Researcher: Which target and which starting binder are we discussing?

Modeller: The target is a thioredoxin family protein from Paenibacillus, and the binder is an antibody Fv, a heavy-chain and a light-chain variable domain. Residues are numbered sequentially along each chain as shown.

Target sequence: MNGQVPSDIDLLYLYSPLCGTCNVASRMLDVVEHLLPELRFERLNVNEVPDLAQAYQVESVPCLLIWRTIEVKRNQQDLISHNVFVYPQKIYAFHSIPYLYERLRGGGMDDSSR

Starting design: VH: QVQLQQSGPGLVKPSGTLSLTCAVSGASISDAFRWSWVRQSPGRGLEWIGGILHLGFTVYSPSLKSRVTMSVDQPKNQFSLHLTSVTAADTAVYYCARLSKTSAYWGQGTLVTVSS VL: DIQLTQSPSSLSVSVGDRVTITCRASQAINHYLAWYQQKPGKAPKLLLYAASNLQSGVPSRFSGSGSGTDFTLTISSLQPEDFATYYCQHYSSTIFFGGGTKVEIK

Co-folded model of the target and the binder:
């Protein structure tokens, strides 16, 4: 899609004011944003930015575009770093707050539930 | 440090086009998600005009959308404002800015007077 | 379309006074509100973001509170350099500014 990663945001949430599921997703993201203050959330009304949505091939709203997630390295000390996605990942299904939290807090995940 | 330096004429004739340019130093334009133009007049206070988003897409204030265009000159690391069909109501100090939820960087401001 | 209503539009105050400025949003905006200070002839300066977070270098006499629709900027003990106009701002797809509150010497 494109190879540029914005340096001052990590996530972009696209919504429409007329979208009921977008309201639910927005409230979930409010909680997640509070829980993950390390991540910089941007939110845009898709009707104001149709060309941007088309460029990222956004098929529906709600949609969360992800350029960065949190990674905690386990092999030395608990250092926080980011996983970077040059082509942003897209989430359309906002299953639950724990689901979103785990998706955005990558790395450090122990494979013992494995 | 991110610095924003504005240029452009301070006098525009009615029905003409207001054109301003913002030169960015200390960062690439592609580093920020949004670059904005804001104007200020005694009667309106601060008014956001619009912004250039990631990849050069634009979002404009609904009240000005029909008369405004913005563009990026990547090689020069500059972005520009064009406001057409100006009237005396468009007389204001114009600012370019990098505005985010947690930070703000502003150009020096340019007084643009619309007068014959 | 969001409107931000600031009150009062102006204040006459003395050095040392506690100053309270309010901003009301026409609909809920969670905590996505910033406060700016502007002195004559200068660009606005960001004071607080996310309703209550002080920007680096801003004195602790400035504080903010609120969420949803009702927000407050407080200056606990006004200093001579605090005479200015204060604006609230909501950052969204579009950016909205309040009408401003001018804080002047009594």
């Amino acid at each position: 899609m494109n190879g540029q990663v914005p340096s001052d945001i990590d996530l972009l949430y696209l919504y429409s004011p007329l979208c009921g599921t977008c309201n639910v997703a927005s409230r979930m993201l409010d909680v997640v944003e509070h829980l993950l203050p390390e991540l910089r959330f941007e939110r845009l009304n898709v009707n104001e930015v149709p060309d941007l949505a088309q460029a990222y091939q956004v098929e529906s709203v709600p949609c969360l575009l992800i350029w960065r997630t949190i990674e905690v390295k386990r092999n030395q000390q608990d250092l926080i770093s980011h996983n970077v996605f040059v082509y942003p990942q897209k989430i359309y299904a906002f299953h639950s707050i724990p689901y979103l939290y785990e998706r955005l807090r990558g790395g450090g995940m122990d494979d013992s539930s494995r | 440090q991110v610095q924003l330096q504005q240029s452009g004429p301070g006098l525009v004739k009615p029905s003409g086009t207001l054109s301003l340019t913002c030169a960015v130093s200390g960062a690439s334009i592609s580093d920020a998600f949004r670059w904005s133009w804001v104007r200020q007049s005694p009667g309106r206070g601060l008014e956001w005009i619009g912004g250039i988003l990631h990849l050069g897409f634009t979002v404009y204030s609904p009240s000005l959308k029909s008369r405004v265009t913005m563009s990026v000159d990547q090689p020069k690391n500059q972005f520009s404002l064009h406001l057409t069909s100006v009237t005396a109501a468009d007389t204001a100090v114009y600012y370019c800015a990098r505005l985010s939820k947690t930070s703000a960087y502003w150009g020096q401001g340019t007084l643009v007077t619309v007068s014959s | 379309d969001i409107q931000l209503t600031q009150s009062p539009s102006s204040l006459s105050v003395s050095v040392g006074d506690r100053v309270t400025i309010t901003c009301r949003a026409s609909q809920a905006i969670n905590h996505y509100l910033a406060w700016y200070q502007q002195k004559p002839g200068k660009a606005p300066k960001l004071l607080l973001y996310a309703a209550s977070n002080l920007q680096s270098g801003v004195p602790s006499r400035f504080s903010g509170s609120g969420s949803g629709t009702d927000f407050t900027l407080t200056i606990s003990s006004l200093q001579p350099e605090d005479f200015a106009t204060y604006y609230c701002q909501h950052y969204s797809s579009t950016i909205f500014f309040g009408g401003g509150t001018k804080v002047e010497i009594k």

Researcher: What does the site look like?

Modeller: It mixes greasy and charged surface. The target's Ile9, Leu12, Leu44, Leu52 and Ala55 offer hydrophobic contact, while Asp8, Glu33, Glu42, Glu48 and Asp51 make much of the patch acidic, with Arg43 as a basic exception. In the starting design, heavy-chain Phe33 and Phe57 cover hydrophobic parts, heavy-chain Arg98 and Lys101 pair with Asp8 and Glu33, and the light chain sits around Glu42 to Asn45. Everything here, structures and outcomes alike, is computed by a model rather than measured. The starting design is the first current lead.

Researcher: Start with CDR-H1 of the heavy chain. Rate the D31S swap: helps, hurts, or neutral?

Modeller: Hurts, by the prediction, so the starting design stays the current lead. Asp31 uses its backbone to hydrogen-bond with the target's Ser7, and Ser31 keeps those same bonds. The swap removes a negative charge, but the listed contacts don't explain the drop.

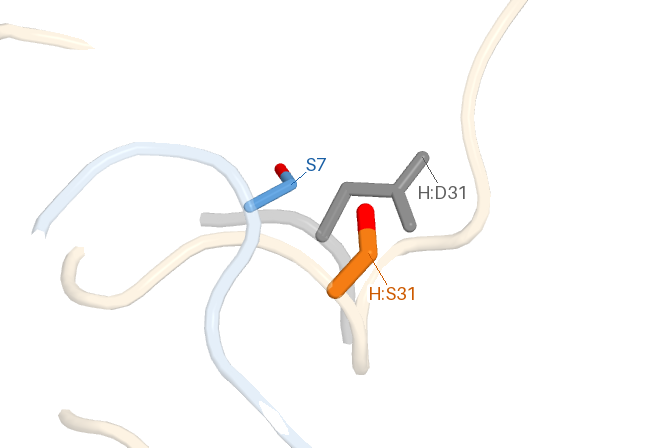
Heavy-chain D31S beside the target's Ser7, with the old side chain in gray, the new one in orange and the target residue in blue. Throughout, dashed lines are the polar contacts of just the one model drawn; the discussion ignores those that don't recur across predictions.

Researcher: Now light-chain Tyr32, in CDR-L1. Does the Y32L mutant show enhanced affinity over the current lead?

Modeller: No, its predicted affinity is diminished, and the current lead is unchanged. Tyr32 hydrogen-bonds to the target's Glu33 and Arg43 and also lies against Glu33. Leu32 keeps no lasting contact with the target. A plausible reason is that leucine has no polar group to offer these two charged residues.

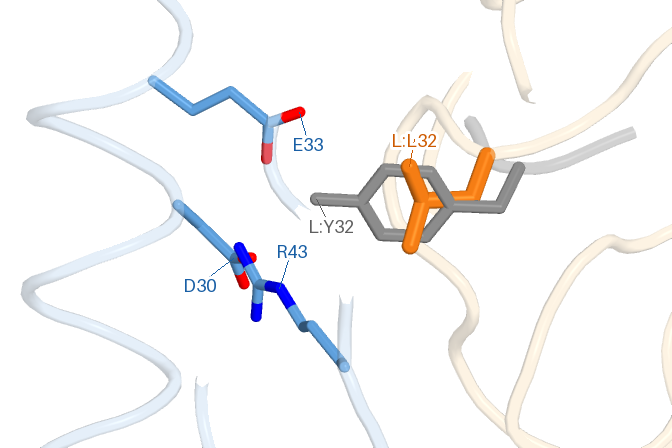
Light-chain Y32L, shown with the target's Asp30, Glu33 and Arg43.

Researcher: Back to CDR-H1. What is the binding consequence of the heavy-chain F33H swap?

Modeller: Reduced binding is predicted, and the current lead stays. Phe33 rests against the target's Ile9, Leu12, Glu42 and Leu44, while its backbone hydrogen-bonds to Asp8. His33 keeps only the backbone bond. Nearby, heavy-chain His54 loses its hydrogen bonds to Gln4 and Tyr56, though it gains contact with Ile9. Histidine is more polar than phenylalanine, so it probably suits this hydrophobic pocket less well.

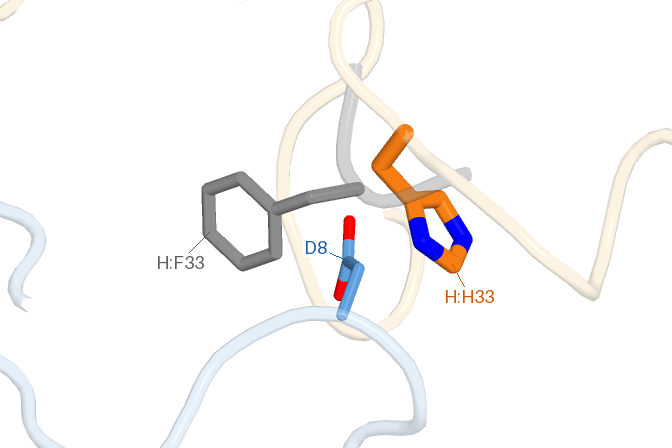
Heavy-chain F33H near the target's Asp8, with the old binder laid onto the new pose.

Researcher: Heavy-chain Val59 is in CDR-H2. Good or bad for binding: V59F?

Modeller: Neither good nor bad, as predicted, so the current lead is kept. Val59 only grazes the target's Glu48 and Val49. Phe59 reaches further, lying against Leu44, Glu48 and Val49. The added contact brings no predicted gain; perhaps the bulk of the ring has a cost that offsets it.

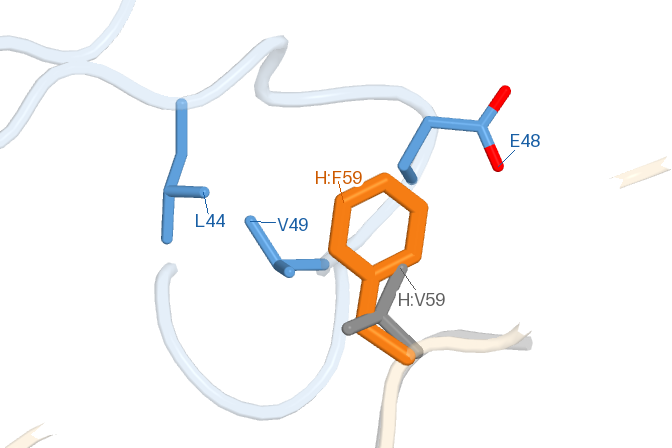
Heavy-chain V59F, shown with the target's Leu44, Glu48 and Val49.

Researcher: On to CDR-L3 of the light chain. True or false: the S93E mutant outperforms the current lead?

Modeller: False; it is predicted to underperform, and the lead is unchanged. Ser93 touches the target's Leu44 and hydrogen-bonds to the backbone of Asn45. Glu93 still touches Leu44 but exchanges the Asn45 bond for one to Tyr15. With one hydrogen bond replacing another, the contacts alone don't settle the matter, though a larger, charged side chain may be less welcome here.

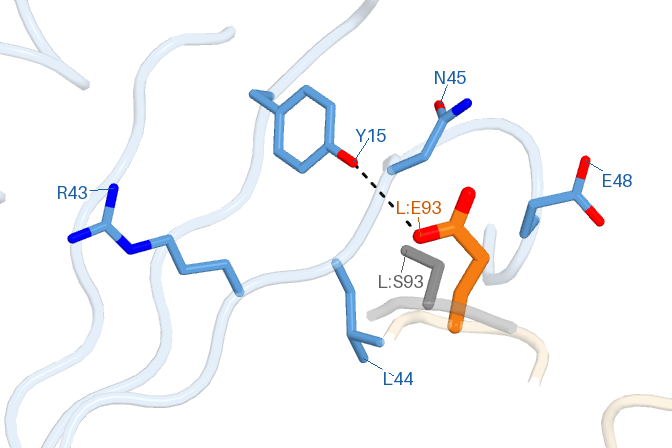
Light-chain S93E, shown with the target's Tyr15, Arg43, Leu44, Asn45 and Glu48.

Researcher: Light-chain Tyr91 is in the same loop. Is the Y91W mutant a stronger or a weaker candidate?

Modeller: Neither; the model has it equivalent, and the current lead stays. Tyr91 hydrogen-bonds to the target's Glu42 and rests against it. Trp91 holds no stable contact, while light-chain Tyr32 gains contact with Arg43. The interface seems not to depend heavily on what Tyr91 does.

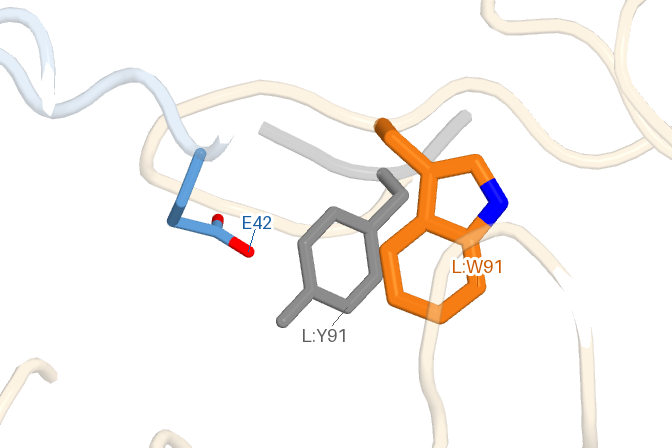
Light-chain Y91W beside the target's Glu42.

Researcher: What if that position carries a positive charge? Rate the light-chain Y91R swap: helps, hurts, or neutral?

Modeller: Neutral, according to the prediction, so the lead doesn't change. Arg91 replaces the tyrosine's contacts with a salt bridge to the target's Glu42, and light-chain Tyr32 again gains contact with Arg43. Meanwhile, heavy-chain Lys101 loses its hydrogen bond to the backbone of Phe41. That loss may cancel what the new charge pair brings.

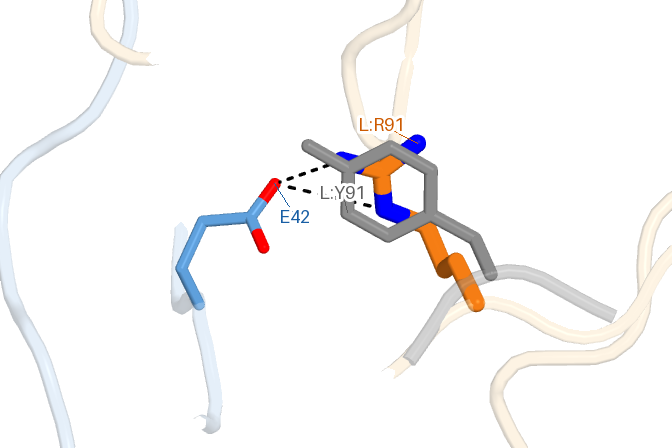
Light-chain Y91R beside the target's Glu42.

Researcher: Return to CDR-H2. Does the heavy-chain H54L mutant show enhanced affinity over the current lead?

Modeller: Yes, enhanced affinity is predicted, and H54L becomes the current lead. His54 hydrogen-bonds to the backbone of the target's Gln4 and to Tyr56, and lies against Gln4, Pro6 and Tyr56. Leu54 gives up those hydrogen bonds and settles against Pro6 and Trp67. Elsewhere, heavy-chain Asp31 gains a hydrogen bond to Gln4 and light-chain Tyr32 gains contact with Arg43, while heavy-chain Arg34 loses its salt bridge with Glu42. The likely advantage is a hydrophobic side chain meeting a hydrophobic patch.

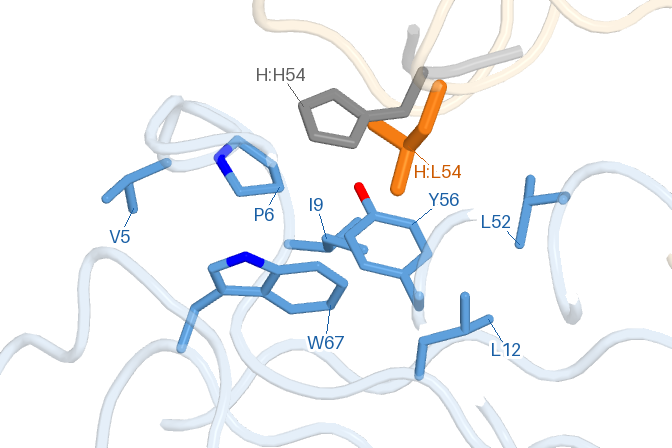
Heavy-chain H54L among the target's Val5, Pro6, Ile9, Leu12, Leu52, Tyr56 and Trp67.

Researcher: With H54L in place, what is the binding consequence of the heavy-chain V59I swap?

Modeller: Enhanced binding is predicted, so the current lead now carries both H54L and V59I. Val59 merely brushes the target's Glu48 and Val49, whereas Ile59 makes firmer contact with Glu48. Heavy-chain Ser30 loses a hydrogen bond to Gln4 along the way. A modest increase in hydrophobic size seems to suit this position.

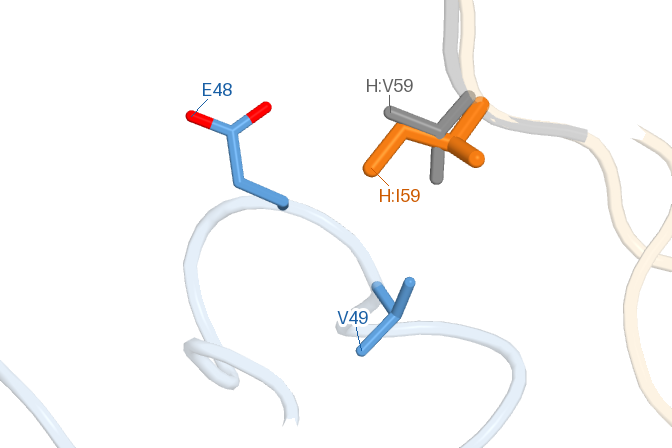
Heavy-chain V59I, shown with the target's Glu48 and Val49.

Researcher: Heavy-chain Ser30 is in CDR-H1. Good or bad for binding: S30I?

Modeller: Neither, on the model's evidence, and the current lead stays. Both Ser30 and Ile30 make only marginal contact with the target's Gln4. Small contacts appear elsewhere, heavy-chain Ile59 with Val49 and light-chain Ser93 with Asn45, without a predicted gain. A side chain that hardly meets the target probably has little influence.

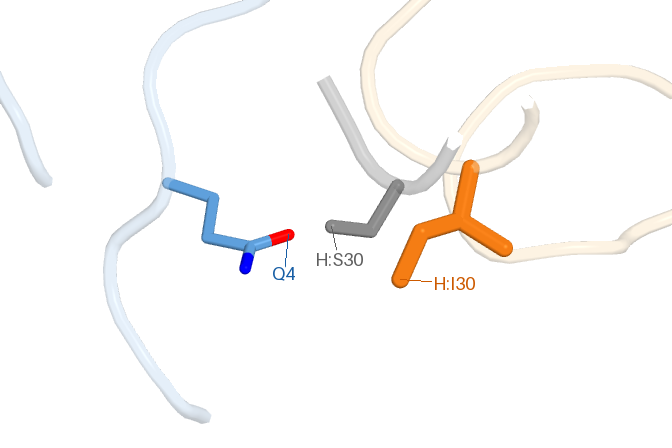
Heavy-chain S30I beside the target's Gln4.

Researcher: Let's revisit light-chain Tyr91 with a negative charge. True or false: the Y91E mutant outperforms the current lead?

Modeller: False; the two are predicted to tie, so the lead is unchanged. Tyr91 hydrogen-bonds to the target's Glu42 and rests against it, but Glu91 sets a like charge close by. Heavy-chain Lys101 shifts its salt bridge from Glu33 to Glu42 and loses its bond to the Phe41 backbone. The lysine's move may help offset the repulsion.

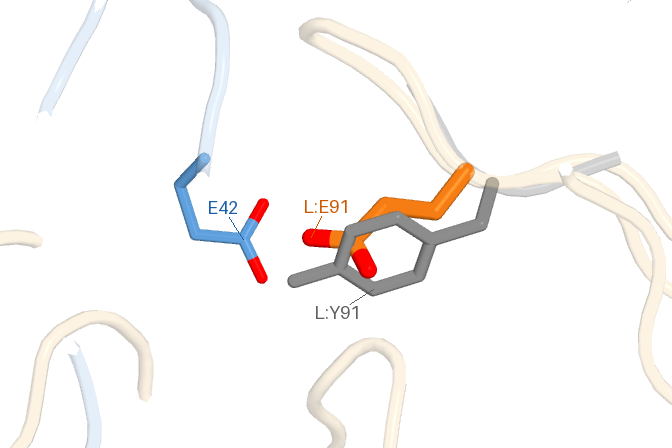
Light-chain Y91E beside the target's Glu42.

Researcher: And light-chain Tyr32 again: is the Y32Q mutant a stronger or a weaker candidate?

Modeller: Neither, it seems; the prediction is equivalent binding, and the current lead holds. In this lead, Tyr32 hydrogen-bonds to the target's Arg43 but no longer to Glu33. Gln32 only skims Arg43. The tyrosine has less to lose here than in the starting design, which may be why the swap costs little.

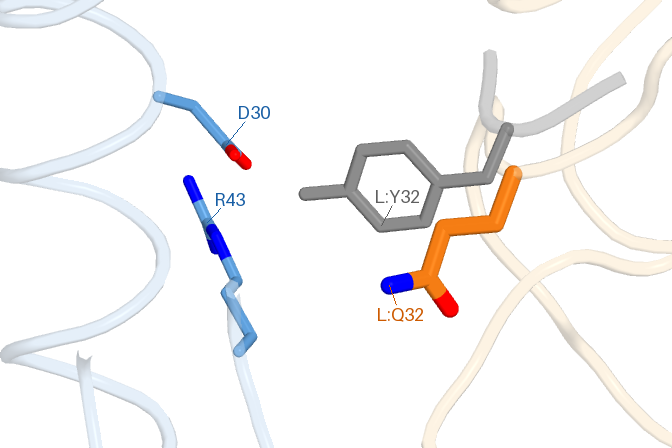
Light-chain Y32Q, shown with the target's Asp30 and Arg43.

Researcher: Now CDR-H3. Rate the heavy-chain R98I swap: helps, hurts, or neutral?

Modeller: Hurts, as predicted, and the current lead is kept. Arg98 forms a salt bridge with the target's Asp8 and lies against it; Ile98 has no lasting target contact. Light-chain Tyr32 also loses its bond to Arg43, while heavy-chain Ile59 gains contact with Val49. The likeliest reason is that isoleucine, being uncharged, cannot pair with the aspartate.

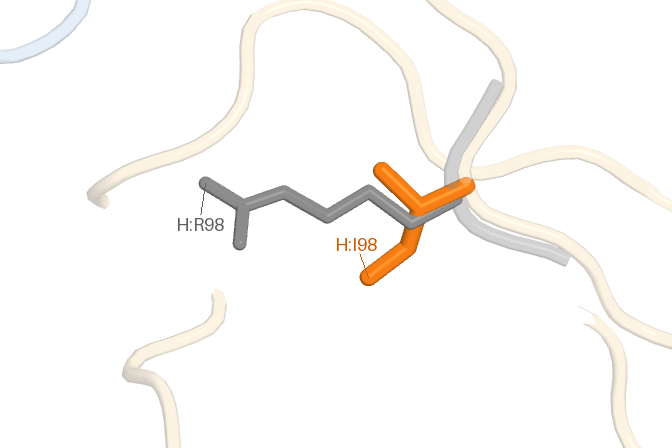
Heavy-chain R98I, with the old binder laid onto the new pose and no target residue close enough to be drawn.

Researcher: Back in CDR-H2, does the heavy-chain F57L mutant show enhanced affinity over the current lead?

Modeller: No, diminished affinity is predicted, so the lead stays. Phe57 covers the target's Asp51, Leu52 and Ala55. Leu57 keeps the first two but loses Ala55. Heavy-chain Leu55 picks up Asn2 and Ile59 picks up Val49, yet these don't compensate in the prediction. The smaller, non-aromatic side chain probably fills the space less completely.

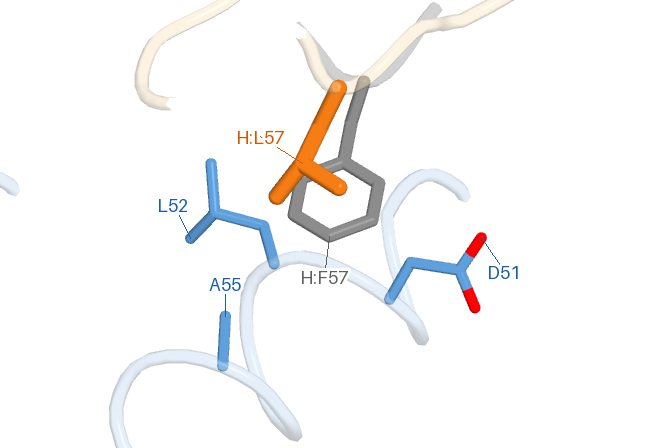
Heavy-chain F57L, shown with the target's Asp51, Leu52 and Ala55.

Researcher: Heavy-chain Phe33 has been tried as histidine. What is the binding consequence of F33L, which stays hydrophobic?

Modeller: Reduced binding is predicted here too, and the current lead is unchanged. Leu33 keeps the backbone bond to the target's Asp8 and contact with Ile9 and Glu42, but loses Leu12 and Leu44. Heavy-chain Leu53 gains contact with Val49. Hydrophobic character alone seems insufficient; the size of the aromatic ring probably matters as well.

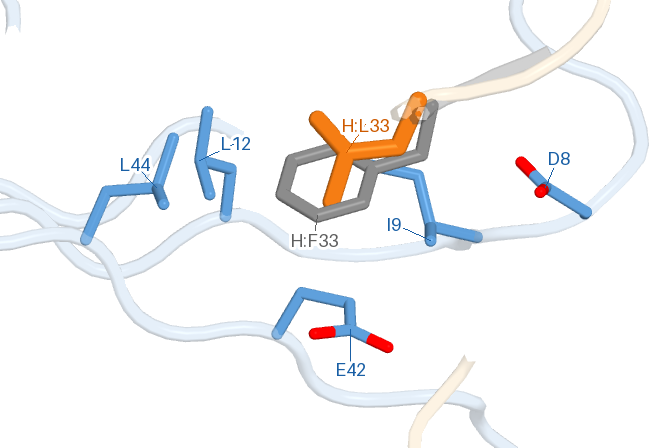
Heavy-chain F33L, shown with the target's Asp8, Ile9, Leu12, Glu42 and Leu44.

Researcher: One more residue type at light-chain position 32. Good or bad for binding: Y32P?

Modeller: Neither, by the prediction, so the lead remains. Pro32 loses the tyrosine's hydrogen bond to the target's Arg43 and makes no stable contact of its own. Like glutamine, it is tolerated in this lead. Leucine was predicted to be worse, but in the starting design, where Tyr32 also engaged Glu33; the contacts can't say whether that background explains the difference.

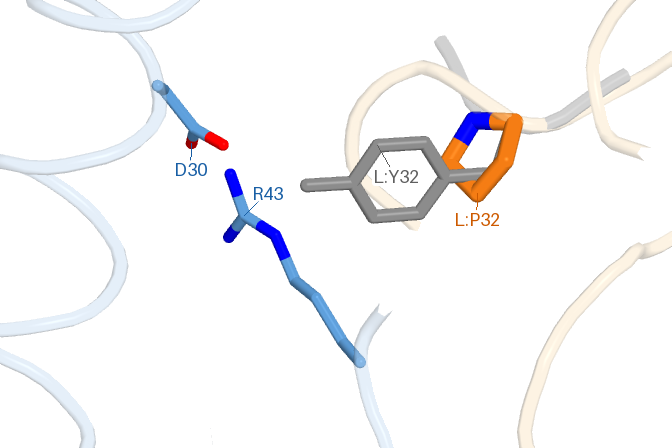
Light-chain Y32P, shown with the target's Asp30 and Arg43.

Researcher: Consider heavy-chain position 59 with the lead's isoleucine. True or false: the I59F mutant outperforms the current lead?

Modeller: False; it is predicted to underperform, and the lead keeps Ile59. Both side chains lie against the target's Glu48, and light-chain Ser93 even gains a hydrogen bond to Glu48. The contacts don't account for the drop, though the bulkier aromatic ring may fit less comfortably.

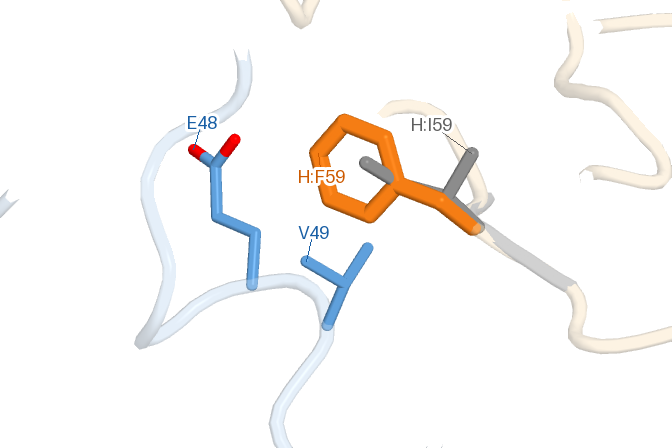
Heavy-chain I59F, shown with the target's Glu48 and Val49.

Researcher: Which design is the overall best, then?

Modeller: It is the starting design with two heavy-chain swaps, H54L and V59I, and it is predicted to bind better than the start.

Final design: VH: QVQLQQSGPGLVKPSGTLSLTCAVSGASISDAFRWSWVRQSPGRGLEWIGGILLLGFTIYSPSLKSRVTMSVDQPKNQFSLHLTSVTAADTAVYYCARLSKTSAYWGQGTLVTVSS VL: DIQLTQSPSSLSVSVGDRVTITCRASQAINHYLAWYQQKPGKAPKLLLYAASNLQSGVPSRFSGSGSGTDFTLTISSLQPEDFATYYCQHYSSTIFFGGGTKVEIK

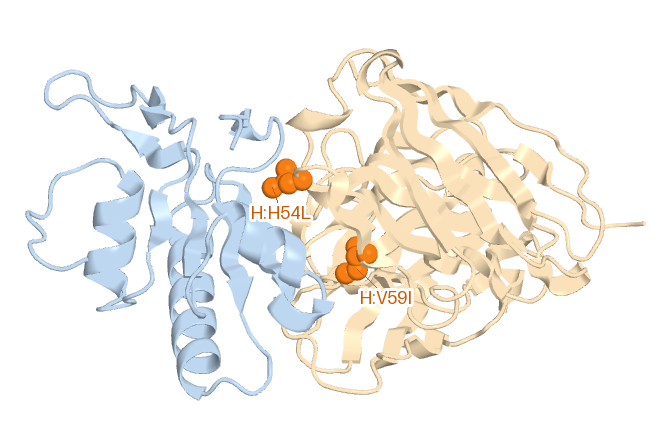
The whole final complex, with the target in pale blue, the binder in pale orange and the side chains that differ from the start as orange spheres.

Researcher: What does this target want from a binder?

Modeller: The predictions favor hydrophobic side chains of the right shape in the heavy chain. Positions 33 and 57 do best with phenylalanine: leucine is worse at both, and histidine is worse at 33. Position 54 favors leucine over histidine, against the target's Pro6 and Trp67. Position 59 favors isoleucine; phenylalanine there is no better than valine in the starting design and worse than isoleucine in the later lead, so more bulk is not automatically better.

Charge matters where it has a partner. Keep arginine at heavy-chain 98 to face the target's Asp8. Heavy-chain Lys101 pairs with Glu33 in the final model, which makes it sensible to keep, although no swap tests it. Retain Asp31 too: serine is predicted to be worse, for reasons the contacts don't show.

The light chain is more forgiving in places. Position 91 tolerates tryptophan, arginine or glutamate in the predictions, even though its tyrosine touches Glu42. Position 32 accepts glutamine or proline in the improved lead, but leucine looks unfavorable in the starting design. At position 93, a small serine is favored over glutamate. Heavy-chain Ser30, at the margin, gains nothing from isoleucine.

So avoid shrinking the two phenylalanines, removing Arg98's charge, or counting contacts as if each were a gain: several swaps here add one without any predicted benefit.